Mutations in a nanobody modelled against a Frigoribacterium protein

The surface covered by the binder consists of one face of a helix, a nearby strand and the loop that follows that strand. It belongs to a regulator of ribonuclease activity B domain-containing protein from an unclassified Frigoribacterium, and the binder is a 120-residue nanobody. All structures and binding outcomes here are predictions, with no experimental measurement behind them.

Target sequence: MDTGLVVHLQRCAAQLVTRRELRDRFDLARTVTHSAGFPRRAAAERAAGELRSSGYDATVTRHGLLGADLRASREDALDDDRAVTFTREVFDVVQRAGGRYDGWSAEVVAEAQA

Starting nanobody sequence: QVQLVESGGGLVQAGGSLRLSCAASGSNFTFESMGWYRQAPGKQREVVATSSIDGITNYADSVKGRFTISRDNDKNTVDLQMNNLKPEDTADYYCRARAFISPNISITYWGQGTQVTVSS

Co-folded model of the target and the binder:
């Protein structure tokens, strides 16, 4: 297993622990946003194109002189290994295109108090 | 434990004014965003006005020029001045605040709501 992937799977697991403490409803979908950096815009656009074909809303913005940032969003729940699955999926696309995966973020979906 | 408490709702004649206030308690956060939402009977909750921590405000088209949002970061309060009220402004009004718990985790808090009724 790729050492970078192992780090991000560990960060994913740690995030899920914190979300359980916050009573996040893992079974409910929310917008999950992935971030990655690329040395060249063309590489970011290739990754974005592949992610769009997999159902992500992907945007590329300039970073510095030659680089680019990628943000890819999709509605996802976090249960049943879904967070591990989308972490691997996006990491692999980013890595194949020569980028650096920076992880994912989302809001907590809390159950309303009765 | 974060708690948002709204006040200032009530019954008012069309053309009148009300000021809603929302105070956040139990928070050590500086909220990234605070704002007001409303929900009329049988309709979905909609944004009325929002204020970011850096002072950027946004308003629904239906309230522009009539409503003014203001925020006090030191007191963790957000107010909504509602002028020239119309019957279609009748709704439950909810305070909303968003904070980052960590760079990857955000949480949204809602108040219990305050009723505004605008009679003709």
């Amino acid at each position: 297993m790729d050492t970078g992937l192992v780090v991000h799977l560990q960060r994913c697991a740690a995030q899920l622990v914190t979300r359980r403490e916050l009573r996040d409803r893992f079974d409910l979908a929310r917008t999950v946003t992935h971030s990655a950096g690329f040395p060249r815009r063309a590489a970011a656009e290739r990754a974005a194109g592949e992610l769009r074909s997999s159902g992500y809303d992907a945007t590329v913005t300039r970073h510095g002189l030659l680089g680019a940032d990628l943000r890819a969003s999709r509605e996802d729940a976090l249960d049943d290994d879904r967070a591990v699955t989308f972490t691997r999926e996006v990491f692999d696309v980013v890595q194949r295109a020569g980028g650096r995966y920076d992880g994912w973020s989302a809001e907590v979906v809390a159950e309303a108090q009765a | 434990q974060v708690q948002l408490v709204e006040s200032g709702g009530g019954l008012v004649q069309a053309g009148g004014s009300l000021r809603l206030s929302c105070a956040a308690s139990g928070s050590n956060f500086t909220f990234e965003s605070m704002g007001w939402y409303r929900q009329a009977p049988g309709k979905q909750r909609e944004v009325v006005a929002t204020s970011s921590i850096d002072g950027i405000t946004n308003y629904a088209d239906s309230v522009k020029g009539r409503f003014t949002i203001s925020r006090d970061n030191d007191k963790n309060t957000v107010d909504l001045q509602m002028n020239n009220l119309k019957p279609e402004d009748t709704a439950d009004y909810y305070c909303r605040a968003r904070a980052f718990i960590s760079p990857n985790i955000s949480i949204t808090y809602w108040g219990q709501g305050t009723q505004v009724t605008v009679s003709s």

Residues are numbered sequentially along each chain, not by an antibody scheme. In the starting model, the binder engages the target through its CDR3 loop. Binder Ile101 rests on Leu22 of the target helix, and binder Ile105 on Gln15, Thr18 and Arg19. Binder Asn104 hydrogen-bonds to target Arg19 and Trp104 and touches target Ser105. The backbones of binder Asn104 and Ser106 pair with that of target Ala106, and Ser106 also pairs with target Val108, against which binder Ile107 lies. Target Glu107 forms salt bridges with binder Arg96 and Arg98 and a hydrogen bond with binder Thr108. Each trial mutates the running best, initially this design, and all mutations are in the binder.

With Arg98→Lys + Ile105→Asn, predicted binding comes out far weaker than for the running best. The variant cannot be placed reliably on the target, so its contacts are unknown. Lysine keeps the charge that pairs with target Glu107, whereas asparagine puts a polar amide where a hydrocarbon meets the target helix. The latter seems the harsher change, although the two are not separated.

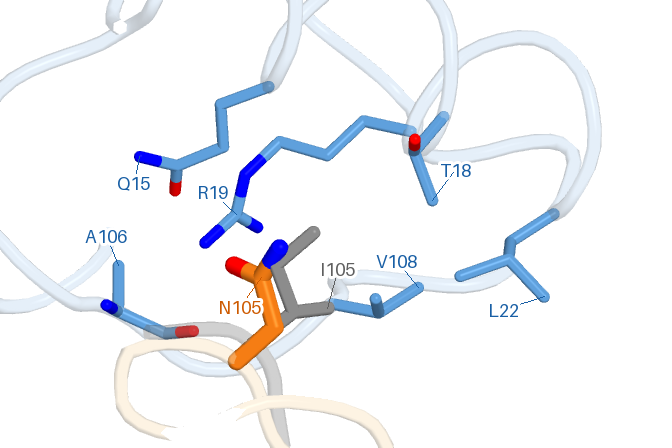
Ile105→Asn is overlaid on the earlier pose near target Gln15, Thr18 and Arg19, with the old side chain gray, the new one orange and target residues blue. Here and below, any dashes link polar atoms that lie close in one sampled model; only those that persist from model to model count as bonds in the text.

Carrying Phe100→Tyr + Ser106→Ala + Thr108→Pro, the binder is predicted to bind better than the running best. Binder Ala106 keeps both backbone bonds and adds contact with target Glu107, while Pro108 trades threonine's hydrogen bond to that glutamate for packing. Tyr100 grazes target Ser105, whereas phenylalanine had no stable contact. Nonpolar cover beside the glutamate and a loop stiffened by proline could both help. All three mutations are carried forward.

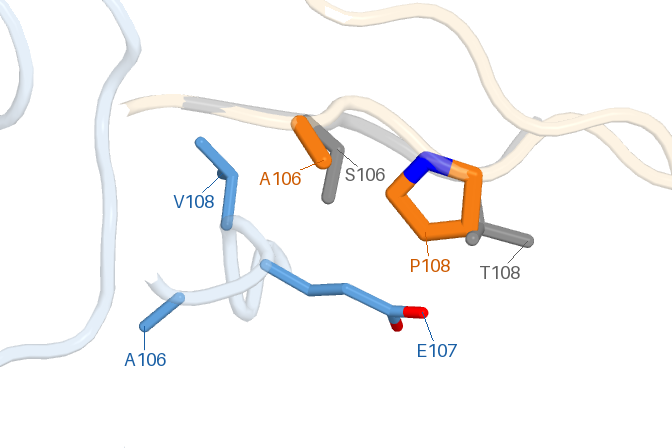
Ser106→Ala and Thr108→Pro are shown with target Ala106, Glu107 and Val108.

The predicted effect of Tyr100→Asp + Ile105→Gln is probably a loss in affinity. The binder adopts another pose, in which neither new residue holds a contact. Tyrosine only brushed target Ser105, so the loss of isoleucine's fit against the helix is the likelier cause.

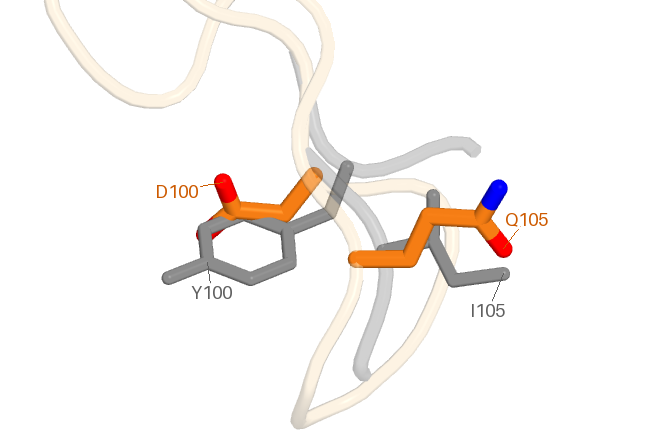
Ile105→Gln and Tyr100→Asp are shown in superposed designs, with no target residue near enough to draw.

With Arg96→Lys + Tyr100→Trp + Ile105→Asn, modelled binding is much weaker than for the running best. The pose shifts, and the binder loses the salt bridge from position 96 to target Glu107, the light touch from position 100 and the helix contacts of position 105. Retaining a positive charge at 96 is not enough to preserve the interface in this combination.

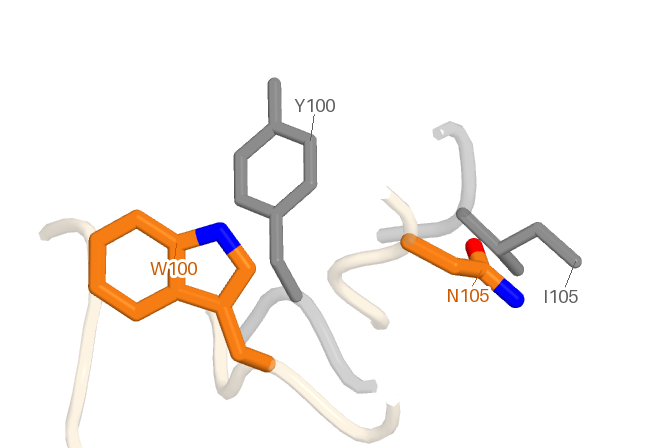
Ile105→Asn and Tyr100→Trp appear in superposed designs, without any target residue in range.

Carrying Tyr100→Arg + Ile105→Pro + Ile107→His, the binder is expected to bind far worse than the running best. It settles elsewhere, and none of the three positions keeps its contacts. Both isoleucines, one against the target helix and one against target Val108, are removed together. Proline may also distort the stretch of backbone that pairs with the target strand.

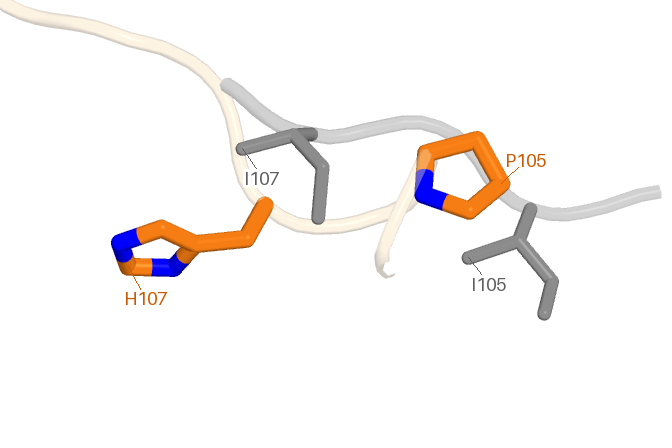
Ile105→Pro and Ile107→His are drawn in superposed designs, with no target residue close by.

For Pro103→Arg + Pro108→Glu, the prediction is a large loss in affinity. Binder Glu108 brings a negative charge close to target Glu107, where proline provided neutral contact, and repulsion is a plausible result. Arg103 only skims target Ser105, as proline did, along with target Asp102. Removing two prolines may also loosen the loop.

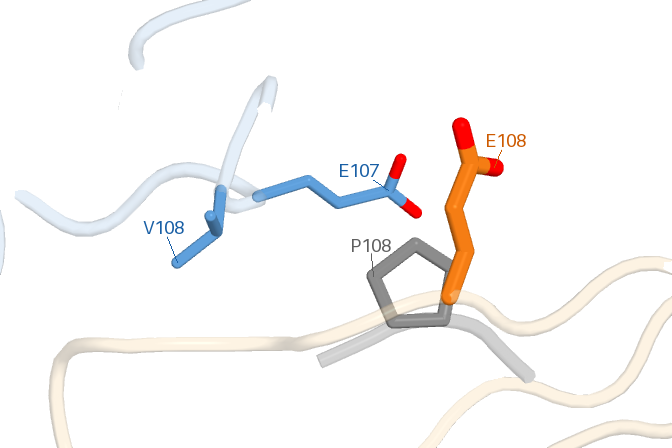
Pro108→Glu is shown beside target Glu107 and Val108.

With Arg98→Asn + Ala106→His + Ile107→Glu, computed binding comes out weaker than for the running best. In an altered pose, the salt bridge to target Glu107, the backbone pairing from binder position 106 and the contact with target Val108 all disappear. Histidine may crowd the strand, and glutamate is a poor chemical partner for valine, but their shares cannot be assigned.

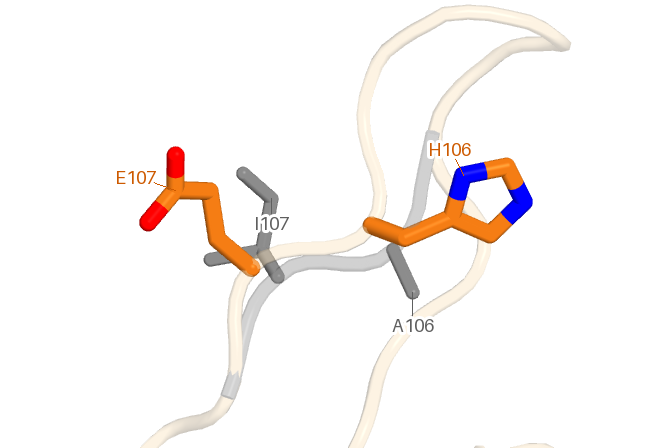
Ala106→His and Ile107→Glu are shown in superposed designs, where no target residue lies near enough to appear.

Carrying Ile101→Val + Pro108→Ala, the binder is predicted to bind like the running best, which stays in place. The smaller side chains only just reach target Leu22 and Glu107, respectively, while binder Asn104 gains a hydrogen bond to target Ser105. Either the trimmed contacts contribute little or the new bond offsets them.

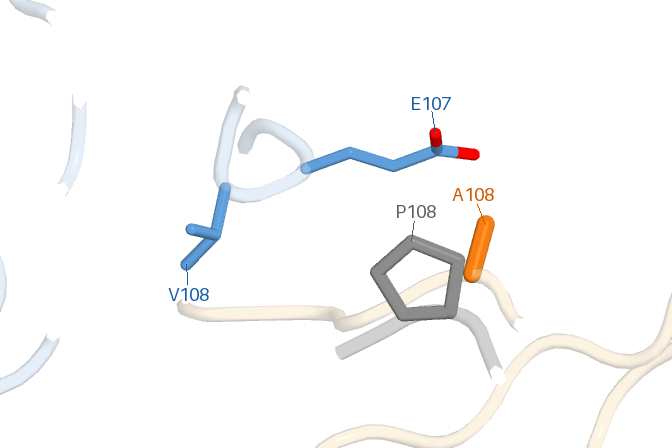
Pro108→Ala is shown next to target Glu107 and Val108.

The expected result of Asn104→Leu + Ile105→Asp + Pro108→His is a steep fall in affinity. No dependable pose emerges. Leucine cannot make asparagine's side-chain hydrogen bond to the backbone of target Trp104, aspartate puts a charge in place of the hydrocarbon against the helix, and histidine replaces the compact proline beside target Glu107. Any of these could contribute.

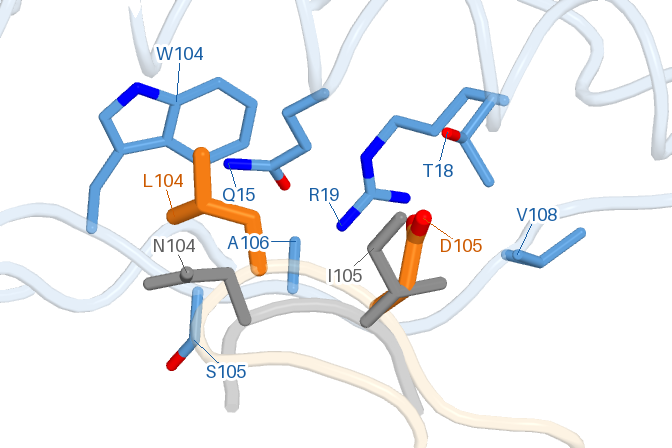
Asn104→Leu and Ile105→Asp are overlaid on the earlier pose near target Gln15, Thr18, Arg19, Trp104 and Ser105.

With Ile105→Leu + Ala106→Leu, predicted binding is weaker than for the running best. Binder Leu105 still meets the same three helix residues, and Leu106 keeps the backbone bonds while touching target Ala106 as well as Glu107. Binder Asn104 now reaches target Gln15, but Ile101 loses target Leu22. The altered shapes may nudge the loop out of its best fit, so additional contacts need not be an advantage.

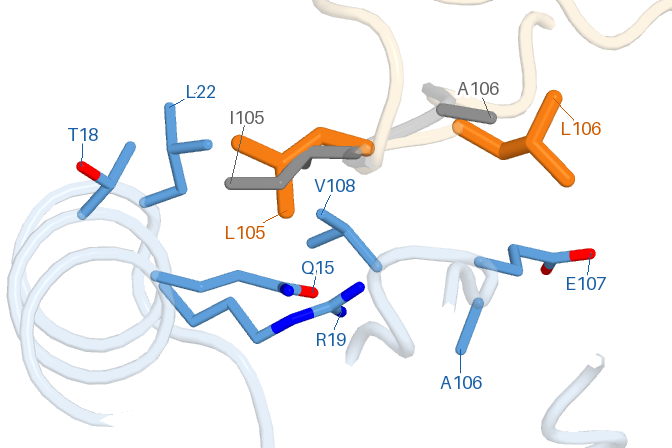
Ile105→Leu and Ala106→Leu are shown with target Gln15, Thr18, Arg19, Ala106 and Glu107.

Carrying Arg96→Tyr + Asn104→His, the binder is modelled to bind better than the running best. Tyr96 replaces a salt bridge to target Glu107 with a hydrogen bond and close packing. His104 retains asparagine's interactions, adds a hydrogen bond to target Ser105 and lies against target Gly103 and Trp104. Both rings seem to add surface while still satisfying polar partners, though neither is tested alone. The pair is carried forward.

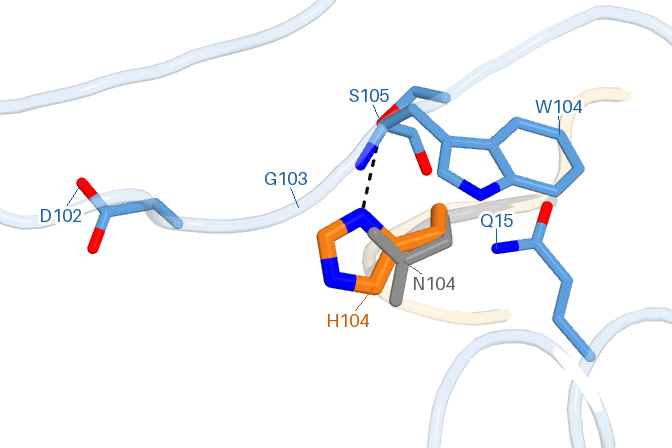
Asn104→His is shown with target Gly103, Trp104 and Ser105.

For Glu32→Asp + Ile53→Arg, the calculation suggests no real difference in affinity. These positions, in CDR1 and CDR2, have no persistent contact with the target before or after mutation, which fits the neutral result. Neither mutation is retained.

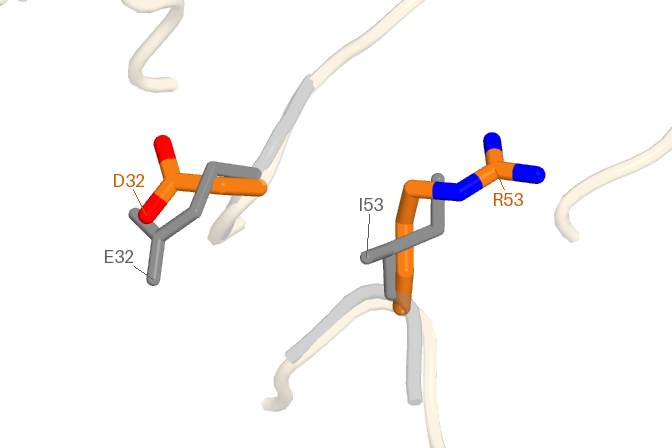
Glu32→Asp and Ile53→Arg are shown, with no target residue close enough to draw.

With His104→Ala + Ala106→Ser, computed binding comes out far weaker than for the running best. Binder Ala104 keeps its backbone bonds and still touches target Ser105, but loses the ring's contacts with target Gly103 and Trp104 and its hydrogen bonds to Trp104 and Ser105. Binder Ser106 loses contact with target Glu107 and the backbone bond to target Ala106. The remaining backbone pairing appears unable to compensate.

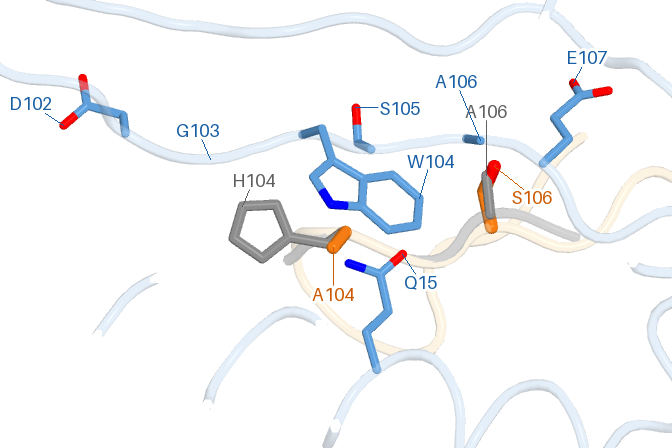
His104→Ala and Ala106→Ser are shown along target Gly103, Trp104, Ser105, Ala106 and Glu107.

Carrying Arg98→Ser + Tyr100→Asn + Ile105→Pro, the binder is predicted to bind worse than the running best. The pose changes, leaving all three residues without lasting contacts. Serine cannot replace arginine's salt bridge to target Glu107, and proline lacks isoleucine's reach toward the helix, so two anchors are probably weakened at once.

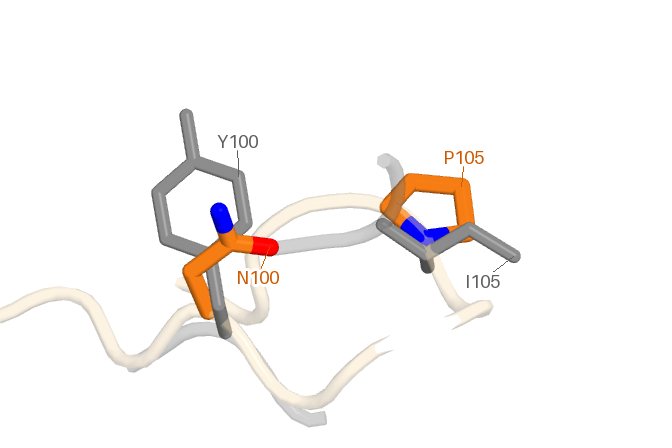
Ile105→Pro and Tyr100→Asn appear in superposed designs, with no target residue in range.

The modelled effect of Arg98→Gln + Ala106→Leu + Pro108→Arg is probably a loss in affinity. Binder Gln98 hydrogen-bonds to target Glu107, the salt bridge passes to Arg108, and Tyr96 loses its own bond to that glutamate. Leu106 again keeps the backbone pairing and adds contact with target Ala106. Charge pairing alone thus seems insufficient, and the larger side chains may disturb the arrangement around Glu107.

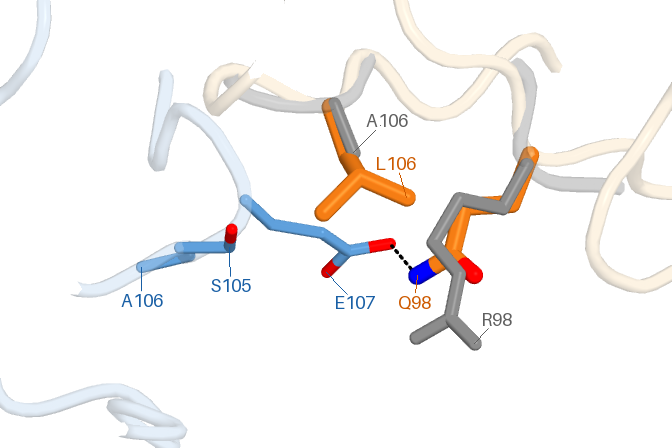
Ala106→Leu and Arg98→Gln are shown with target Ser105, Ala106 and Glu107.

With Ile53→Arg + Ser102→Thr, predicted binding is about equal to that of the running best, which is kept. Neither position engages the target consistently with either side chain. Even within CDR3, a conservative change at a noncontacting position appears to be tolerated.

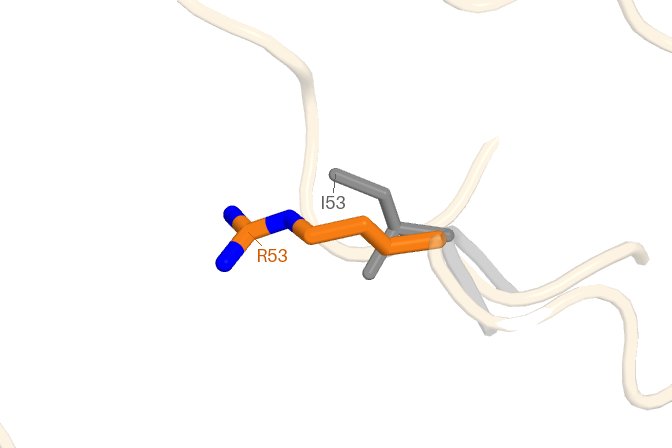
Ile53→Arg is shown, with no target residue near enough to include.

Carrying Arg98→Ile + Ile105→Gln, the binder is expected to bind much worse than the running best. It takes up a different pose in which both positions lose their partners. The chemistry is reversed at each site: a hydrocarbon replaces the charge facing target Glu107, and an amide replaces the hydrocarbon on the helix.

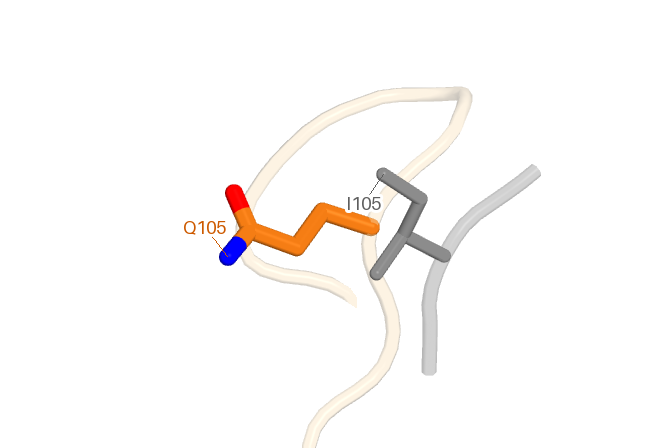
Ile105→Gln is drawn in superposed designs, with no target residue close by.

For Tyr96→Phe + Ile105→Gln, the prediction is a sharp drop in affinity. The model finds no convincing placement. Phenylalanine lacks the hydroxyl that bonds to target Glu107, but every variant with a polar residue at binder position 105 has lost the original pose, so this trial cannot establish the hydroxyl's worth.

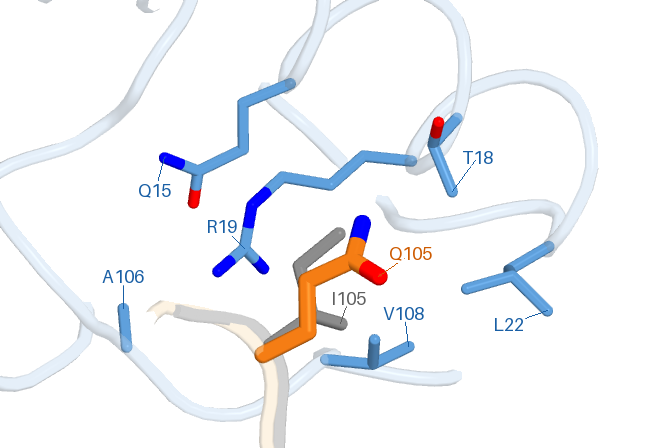
Ile105→Gln is overlaid on the earlier pose near target Gln15, Thr18 and Arg19.

With Ala106→Ser + Pro108→Ser, modelled binding comes out far weaker than for the running best. Binder Ser106 keeps both backbone bonds, and Ser108 gains a hydrogen bond to target Glu107, but both lose their packing against that residue. The pair resembles the starting serine and threonine, and suggests that nonpolar contact here is worth more than an extra hydroxyl bond.

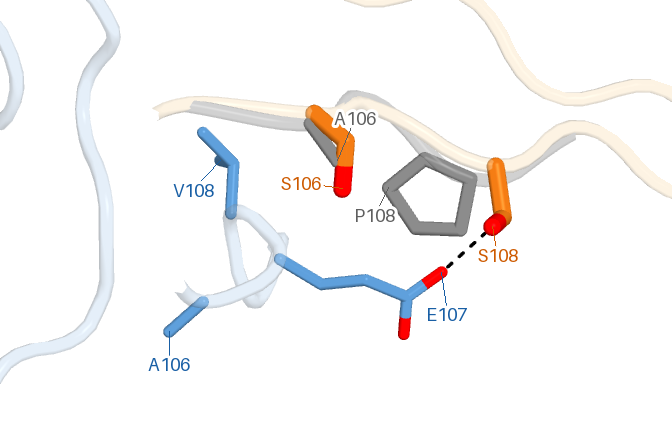
Ala106→Ser and Pro108→Ser are shown with target Ala106, Glu107 and Val108.

The best design overall carries Arg96→Tyr + Phe100→Tyr + Asn104→His + Ser106→Ala + Thr108→Pro and is predicted to bind far better than the starting nanobody. Its modelled interface is of moderate confidence and includes two framework contacts with target Ala114, a hydrogen bond from binder Arg45 to its backbone and packing by binder Trp110.

Final nanobody sequence: QVQLVESGGGLVQAGGSLRLSCAASGSNFTFESMGWYRQAPGKQREVVATSSIDGITNYADSVKGRFTISRDNDKNTVDLQMNNLKPEDTADYYCYARAYISPHIAIPYWGQGTQVTVSS

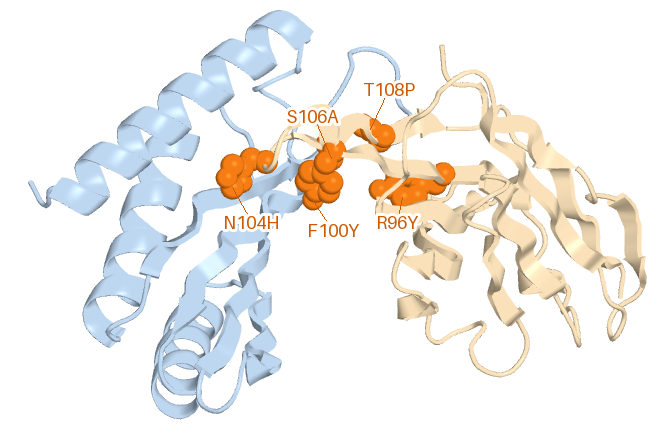
The final complex is shown with the target pale blue, the binder pale orange and side chains that differ from the start as orange spheres.

For this target, the predictions favor a CDR3 that pairs backbone to backbone with target Ala106 and Val108 while covering the helix. Because mutations come in groups, the preferences at single positions remain inferences. Binder position 105 appears to need a hydrophobic side chain against target Gln15, Thr18 and Arg19, with isoleucine the best supported. Position 104 favors histidine, which both packs and hydrogen-bonds along the target strand. Nonpolar residues at binder 101 and 107 cover target Leu22 and Val108. Around target Glu107, the favored binder residues are tyrosine at 96, arginine at 98 and small nonpolar side chains at 106 and 108, namely alanine at the first and proline or alanine at the second.

The predictions disfavor polar residues or proline at binder position 105, serine or bulky residues at 106, replacement of Arg98 or Ile107, and a negative charge at 108 beside target Glu107. The changes tried at binder positions 32, 53 and 102, which make no stable contact, leave predicted binding essentially unchanged.